# Redesigning a nanobody against DNA polymerase III subunit epsilon

The starting design was a 125-residue nanobody (VHH) with no reliably predicted position on its target, bacterial DNA polymerase III subunit epsilon. All structures and binding outcomes described here were computed, and none was measured at the bench.

Target sequence, possibly a single domain: MNSEILKEIITTPMPYGKYKGTMIADLPSYYLEWFSTQGFPKGKLGMLLATTFEIKTNGLQEIIDKLKEYVSQES

Starting nanobody: QVQLVESGGGSVQAGGSLRLSCAASGSISSISWFGWFRQAPGKEREGVAALFREFLLPYYANSVKGRFTVSLDNAKNTVYLQMNSLKPEDTALYYCAAKSNFLGRFSSASSYEYWGQGTQVTVSA

Structure prediction before any mutation:
């Protein structure tokens, strides 16, 4: 896996629901868990949600934080 | 395809140091995680250290934190495990592993796609 999907979770807003407009990387864990029990959507959105869920449930928030820092320095 | 070859194992007295090497070849640009695992006789294989390749972020098991250091030499495509202050309980067969998928628990052996043959580390009292 390359870093492009990781950059997408910090730059892609949730397109619907209670957290519409919130960046996928910033969605609360309980909301991502709800998707995990219902099944993630098919396609790109589902991949982004599942990736974010795995990151948060494996204690890898540091990767998100570093990526946000890295992207802001490249702009 | 990725090939991993470990070296640097051996016997050392408690308190000593060893550096394990894992030479990686093949389609290594696709690798997201490198991991070091170990397995003592009669025990389950356990994660020791992992390295997230893109940002060179290391992660360690609590039992080795502060004593072991994982690193990558990009020029040689070689992952290292520097083991200091070795204890008899560190005695095990040590494996290098790699996976391309970012998803899955980085400390779980079942998430890793590629494995080396193992190198023996023996620490005597």
């Amino acid at each position: 896996m390359n870093s492009e999907i990781l950059k997408e979770i910090i730059t892609t807003p949730m397109p619907y629901g209670k957290y519409k407009g919130t960046m996928i990387a910033d969605l609360p864990s309980y909301y991502l868990e709800w998707f995990s029990t219902q099944g993630f959507p098919k396609g790109k959105l589902g991949m982004l949600l599942a990736t974010t869920f795995e990151i948060k449930t494996n204690g890898l928030q540091e990767i998100i934080d570093k990526l946000k820092e890295y992207v802001s320095q490249e702009s | 395809q990725v090939q991993l070859v470990e070296s640097g194992g051996g016997s050392v007295q408690a308190g000593g140091s060893l550096r394990l090497s894992c030479a990686a070849s093949g389609s290594i640009s696709s690798i997201s995680w490198f991991g070091w695992f170990r397995q003592a006789p009669g025990k389950e294989r356990e994660g020791v250290a992992a390295l997230f390749r893109e940002f060179l972020l290391p992660y360690y098991a609590n039992s080795v934190k502060g004593r072991f250091t994982v690193s990558l030499d990009n020029a040689k495509n070689t992952v290292y495990l520097q083991m200091n202050s070795l204890k008899p309980e560190d005695t095990a067969l040590y494996y290098c592993a790699a996976k391309s998928n970012f998803l899955g628990r980085f400390s779980s052996a079942s998430s890793y796609e590629y494995w080396g043959q193992g190198t023996q580390v023996t620490v005597s009292a």

Residues are numbered sequentially along each chain, not by an antibody convention. Each round made changes in the binding loops (CDR1, CDR2 and CDR3) of the best design so far, called the parent.

## Round 1: S32K/F52Y/Y59L/F102S

S32K/F52Y/Y59L/F102S was inferior to the starting design by the score. The changes spanned all three loops and removed two aromatic rings. Neither design had a dependable pose, so contacts could not explain the difference, and the start remained the parent.

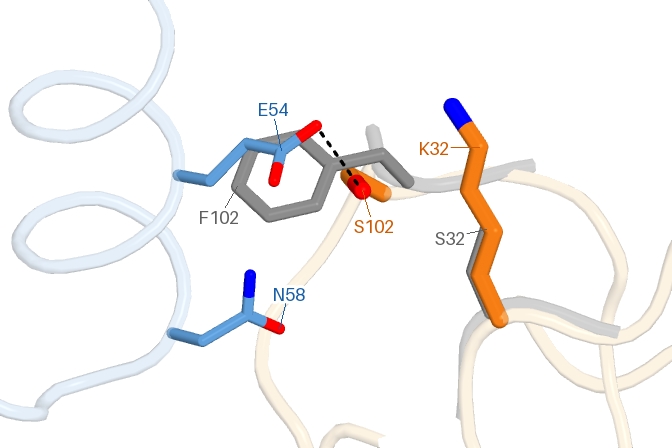
F102S and S32K near target E54 and N58, with the old binder laid onto the new pose (old side chains gray, new ones orange, target residues blue). Only one of the repeated predictions is pictured each time, with dashes for its possible hydrogen bonds; the text follows the consensus of the predictions, so the two can differ.

## Round 2: E54P/L57F/F102W/S110E

By the score, E54P/L57F/F102W/S110E was superior, and it became the parent. A defined interface appeared. In CDR3, W102 lay against target M1, L6, T51 and I55. In CDR2, P54 met target M1, and F57 rested on target K66, L67 and Y70. Binder E110 made no lasting contact.

Large rings plausibly suited these largely nonpolar patches, where even lysine offers a hydrocarbon stalk. With four simultaneous changes, however, none could be credited alone.

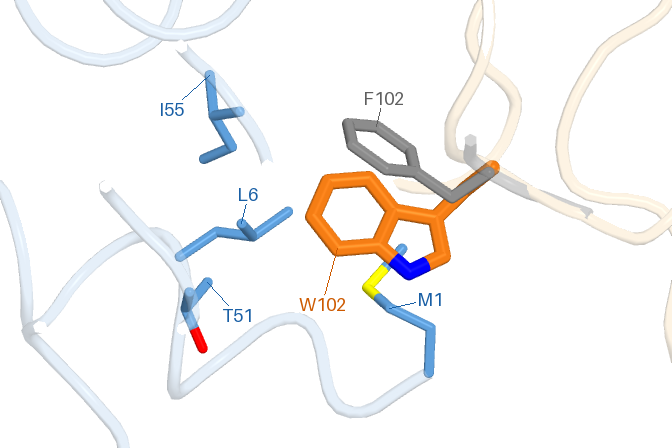
F102W with target M1, L6, T51 and I55, the old binder overlaid on the new pose.

## Round 3: G104S

G104S proved far superior by the score and was carried forward. This CDR3 position only grazed target L60 before and after, but its neighbor L103 gained packing against target I55. Serine restricts the backbone more than glycine does, so it may have steadied the loop and positioned the leucine.

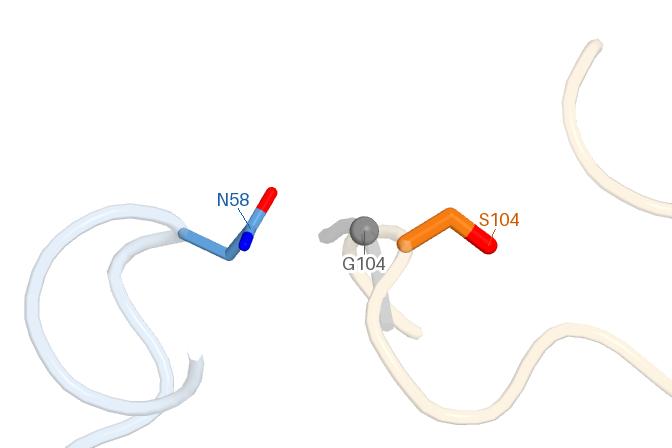
G104S beside target N58.

## Round 4: R53T

R53T was inferior by the score and was dropped. Neither side chain at this CDR2 position held a contact with the target, yet binder F106 lost its packing on target L60. The arginine may have supported the arrangement of the loops indirectly.

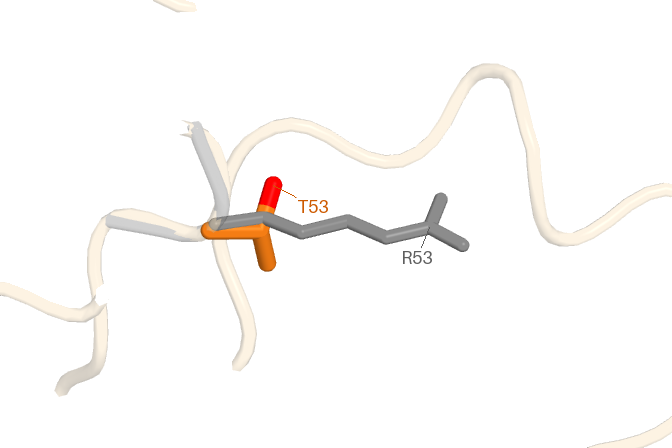
R53T, with no target residue near enough to draw.

## Round 5: F55P/F57L/Y59F/F106Y

F55P/F57L/Y59F/F106Y came out far inferior by the score. In CDR2, F55 had spanned target S3, L6, K7, L67 and Y70, whereas proline reached only the last two. Binder L57 retained its position's partners, F59 lacked the tyrosine's hydrogen bond, and Y106 traded packing on target L60 for a brush with E62.

Binder P54 shifted from target M1 to S3, while F52 lost target M1 and W102 lost target T51. Thinner packing overall was a likely cause, and the parent stayed.

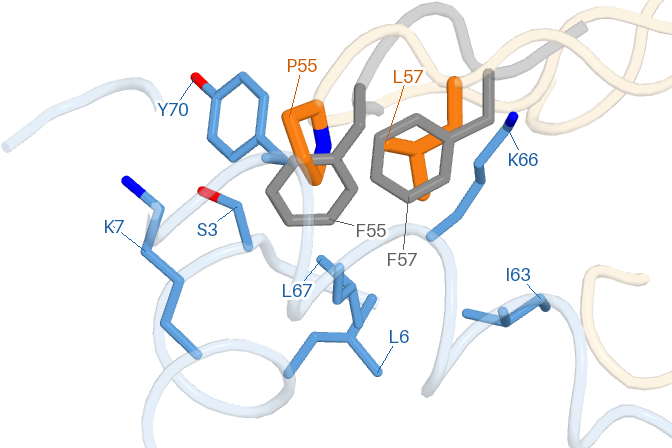
F55P and F57L with target S3, L6, K7, I63, K66, L67 and Y70.

## Round 6: P54R/W102V/L103A

With P54R/W102V/L103A, the design was far inferior by the score and was discarded. In the parent, P54 had touched target M1, W102 had covered the patch around it, and L103 had rested on target E54 and I55. The variant could no longer be placed reliably. Shrinking two hydrophobic side chains while adding a charge probably removed too much complementary surface.

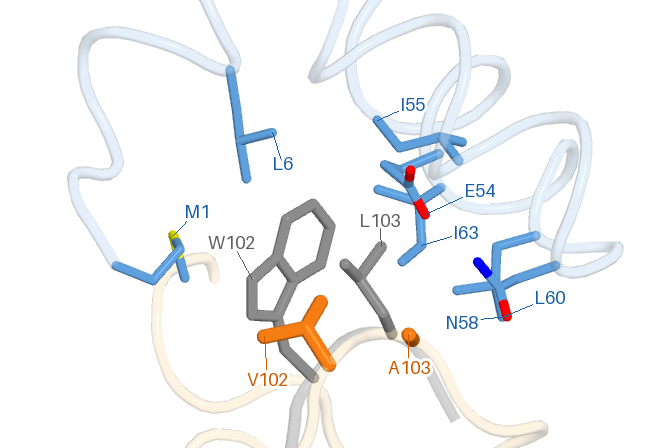
W102V and L103A laid onto the parent's pose, with target M1, L6, E54, I55, N58, L60 and I63.

## Round 7: P54Q/S100D/W102F/F106W

The parent was far superior by the score to P54Q/S100D/W102F/F106W. Binder P54, W102 and F106 had all packed against the target, though S100 had not, and the variant had no settled pose. Phenylalanine at 102 had also accompanied an uncertain pose at the start, hinting that the smaller ring was insufficient.

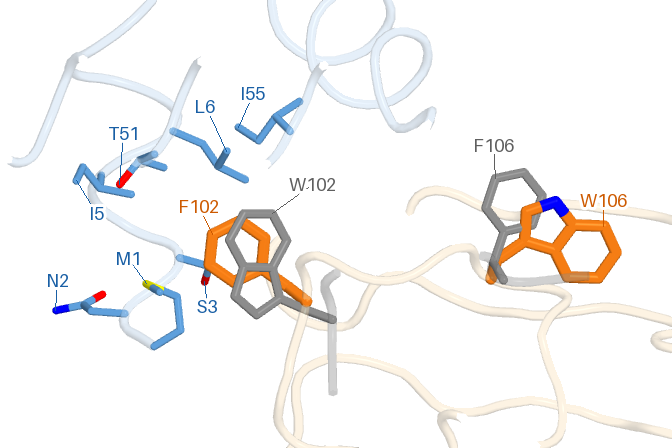
W102F and F106W with target M1, N2, S3, I5, L6, T51 and I55.

## Round 8: Y59F

Y59F was about level by the score, so the parent kept its tyrosine. This CDR2 residue had hydrogen-bonded to the backbone of target E62 and packed against E62 and K66. Phenylalanine lost the bond, preserved the packing and added target I63. The hydroxyl therefore seemed dispensable, perhaps because the extra packing compensated.

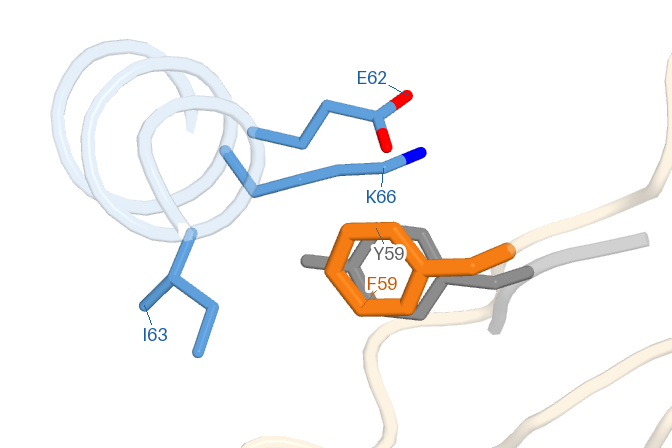
Y59F with target E62, I63 and K66.

## Round 9: S32Q/F55L/R105Q

S32Q/F55L/R105Q, far inferior by the score, was not kept. Leucine at 55 held target S3 and Y70 but let go of L6, K7 and L67. In CDR3, Q105 hydrogen-bonded to the target backbone at N58 as well as G59, but lacked arginine's salt bridge to target E62. In CDR1, Q32 just reached target M1. Either the lost ring or the lost charge could have contributed.

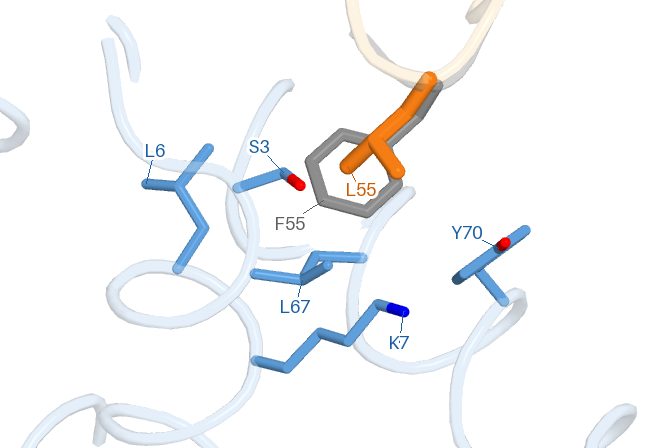
F55L with target S3, L6, K7, L67 and Y70.

## Round 10: W33Y/F55Y/L103M/S104M

By the score, W33Y/F55Y/L103M/S104M was far inferior, leaving the parent in place. In CDR1, Y33 only skimmed target I63, where tryptophan had packed. Binder Y55 lost target S3 and L6, possibly because its hydroxyl fitted poorly. Both methionines preserved their positions' contacts.

Elsewhere, the backbone of binder P58 gained a hydrogen bond to target K66, but Y59 and R105 lost their polar links to target E62, and W102 lost target T51. Even mostly conservative changes appeared to disturb the wider fit.

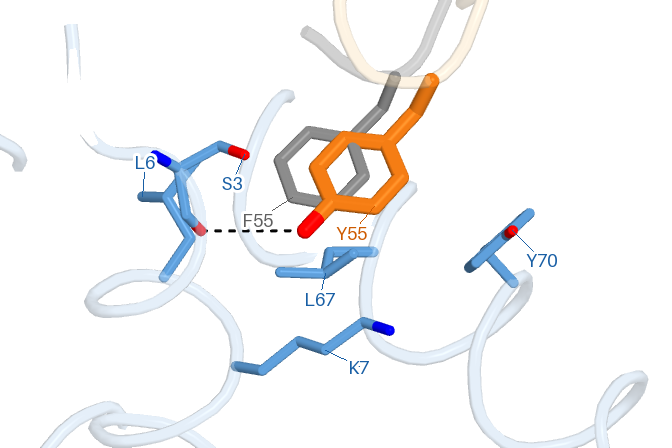
F55Y among target S3, L6, K7, L67 and Y70.

## Round 11: F52W/W102F/L103S/R105Y

F52W/W102F/L103S/R105Y was far inferior by the score and was set aside. In the parent's CDR2, F52 had nestled against target M1, L6 and I63, and all three CDR3 residues had also engaged the target. No trustworthy pose remained. Crowding at 52 and reduced hydrophobic surface at 102 and 103 were possible reasons.

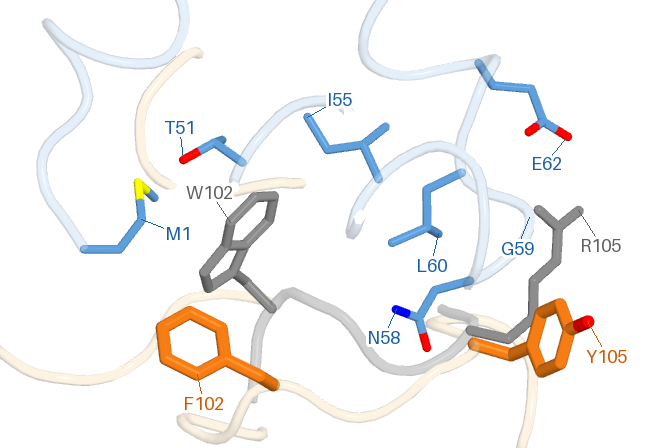
W102F and R105Y laid onto the parent's pose, with target M1, T51, I55, N58, G59, L60 and E62.

## Round 12: S107T

S107T roughly tied with the parent by the score and was not adopted. Neither residue at this CDR3 position engaged the target consistently, so the added methyl group presumably had little to act on.

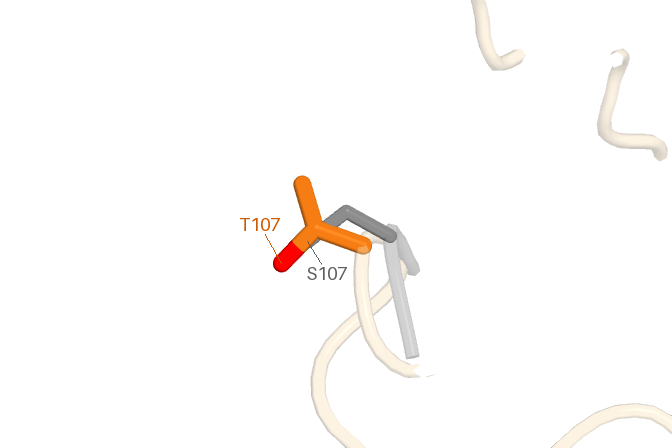
S107T, with no target residue within drawing distance.

## Round 13: W33L/P54L/F57Q/Y59R

W33L/P54L/F57Q/Y59R gave a design far inferior by the score, and the parent stood. The pose became uncertain after the loss of the proline and of three aromatic side chains that had together covered target E62, I63, K66, L67 and Y70. Flexible, polar glutamine and arginine were probably poor substitutes for rings along this helix.

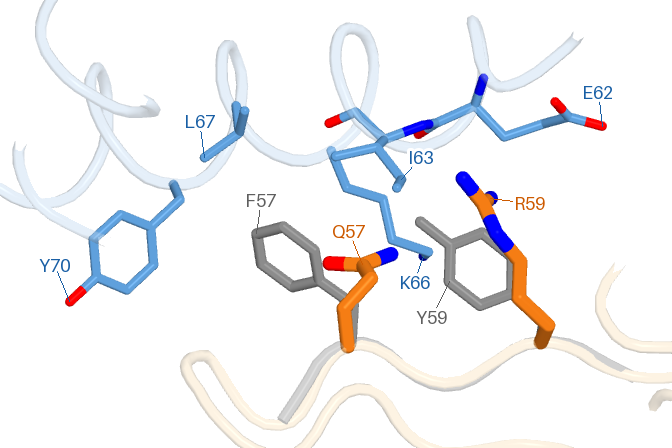
F57Q and Y59R laid onto the parent's pose, with target E62, I63, K66, L67 and Y70.

## Round 14: S32W/P58N/L103F

S32W/P58N/L103F turned out inferior by the score and was dropped. Unlike serine, W32 packed against target M1, S3 and L6, and the backbone of binder N58 hydrogen-bonded to target K66. However, F103 lost target I55 and only brushed target E54, N58 and L60.

Binder F52 and P54 left target M1, with P54 moving to S3, and W102 exchanged target L6 for E54. The added bulk may have displaced better-fitting contacts.

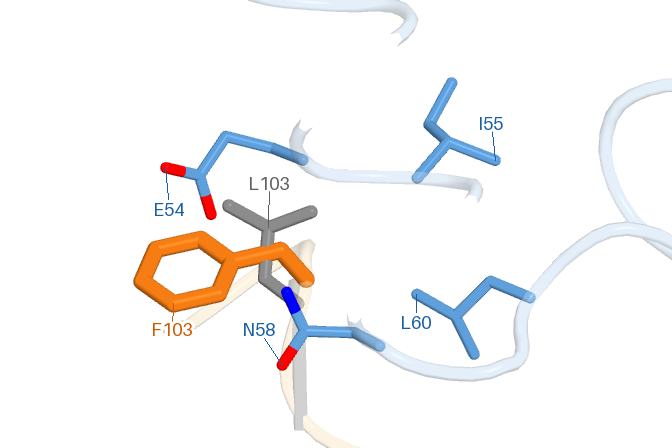
L103F with target E54, I55, N58 and L60.

## Round 15: F55L/W102L/L103I

F55L/W102L/L103I was far inferior by the score and went no further. The nanobody adopted a different pose. Its L55 took over target M1, T51 and I55, formerly covered by W102, while L102 moved to target F40, G46 and A50, and I103 grazed target S36. All three replacements were hydrophobic, suggesting that the parent's fit also depended on size and shape.

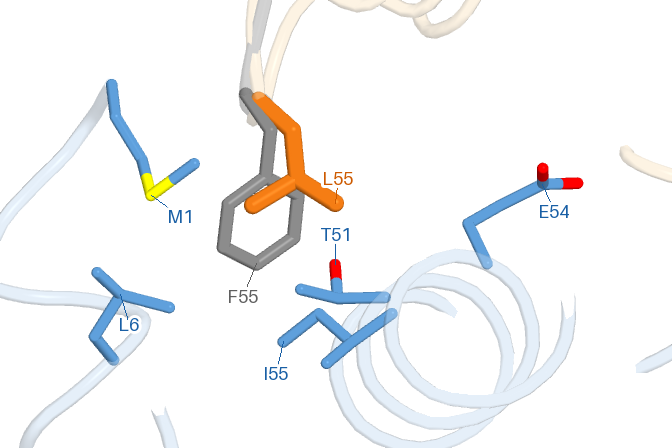
F55L with target M1, L6, T51, E54 and I55, the old binder overlaid on the new pose.

## Round 16: S32T/R105K/F106W

S32T/R105K/F106W was superior by the score and replaced the parent. Binder T32, like serine, made no lasting contact. K105 packed against target G59, giving up arginine's hydrogen bond there and its salt bridge to target E62. W106 left target L60 and lightly touched E62, while binder L103 picked up L60. That new packing may have helped, but the contacts did not clearly explain the gain.

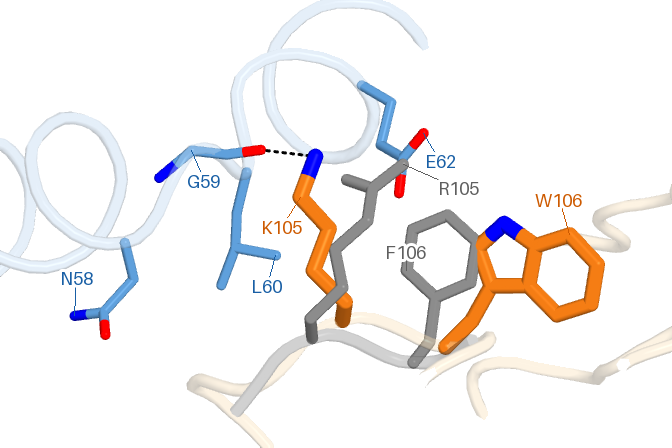
R105K and F106W with target N58, G59, L60 and E62.

## The resulting design: S32T/E54P/L57F/F102W/G104S/R105K/F106W/S110E

The best design combined the changes from rounds 2, 3 and 16. It was far superior to the start by the score and had a confidently predicted interface.

Final nanobody: QVQLVESGGGSVQAGGSLRLSCAASGSISSITWFGWFRQAPGKEREGVAALFRPFLFPYYANSVKGRFTVSLDNAKNTVYLQMNSLKPEDTALYYCAAKSNWLSKWSSAESYEYWGQGTQVTVSA

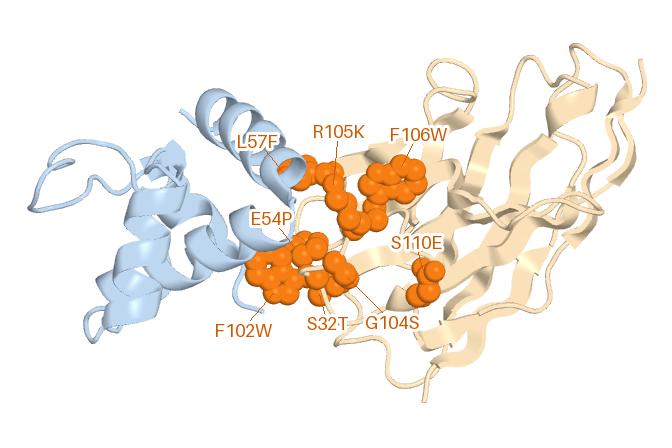
The final complex, with the target pale blue, the binder pale orange and side chains that differ from the start as orange spheres.

## What the target wants from a binder

The predictions favored broad hydrophobic coverage of the target's helices. Binder W102 covered target M1, L6, T51 and I55, and every design without it had an uncertain or different pose. Binder F55 bridged the target helices bearing L6 and L67, while the rings of W33, F52, F57 and Y59 lined the target from E62 to Y70. Binder L103 covered target E54, I55 and L60, and P54 met target M1. Most of these preferences were inferred from grouped changes.

Single changes favored serine over glycine at binder position 104 and arginine over threonine at 53, probably through loop shape. Polar contacts seemed less important, since neither the Y59 hydroxyl nor the R105 salt bridge was indispensable. The predictions argued against combinations that shrank W102, replaced F55 or L103 even with similar residues, stripped rings from CDR2, or added bulk at the expense of existing packing.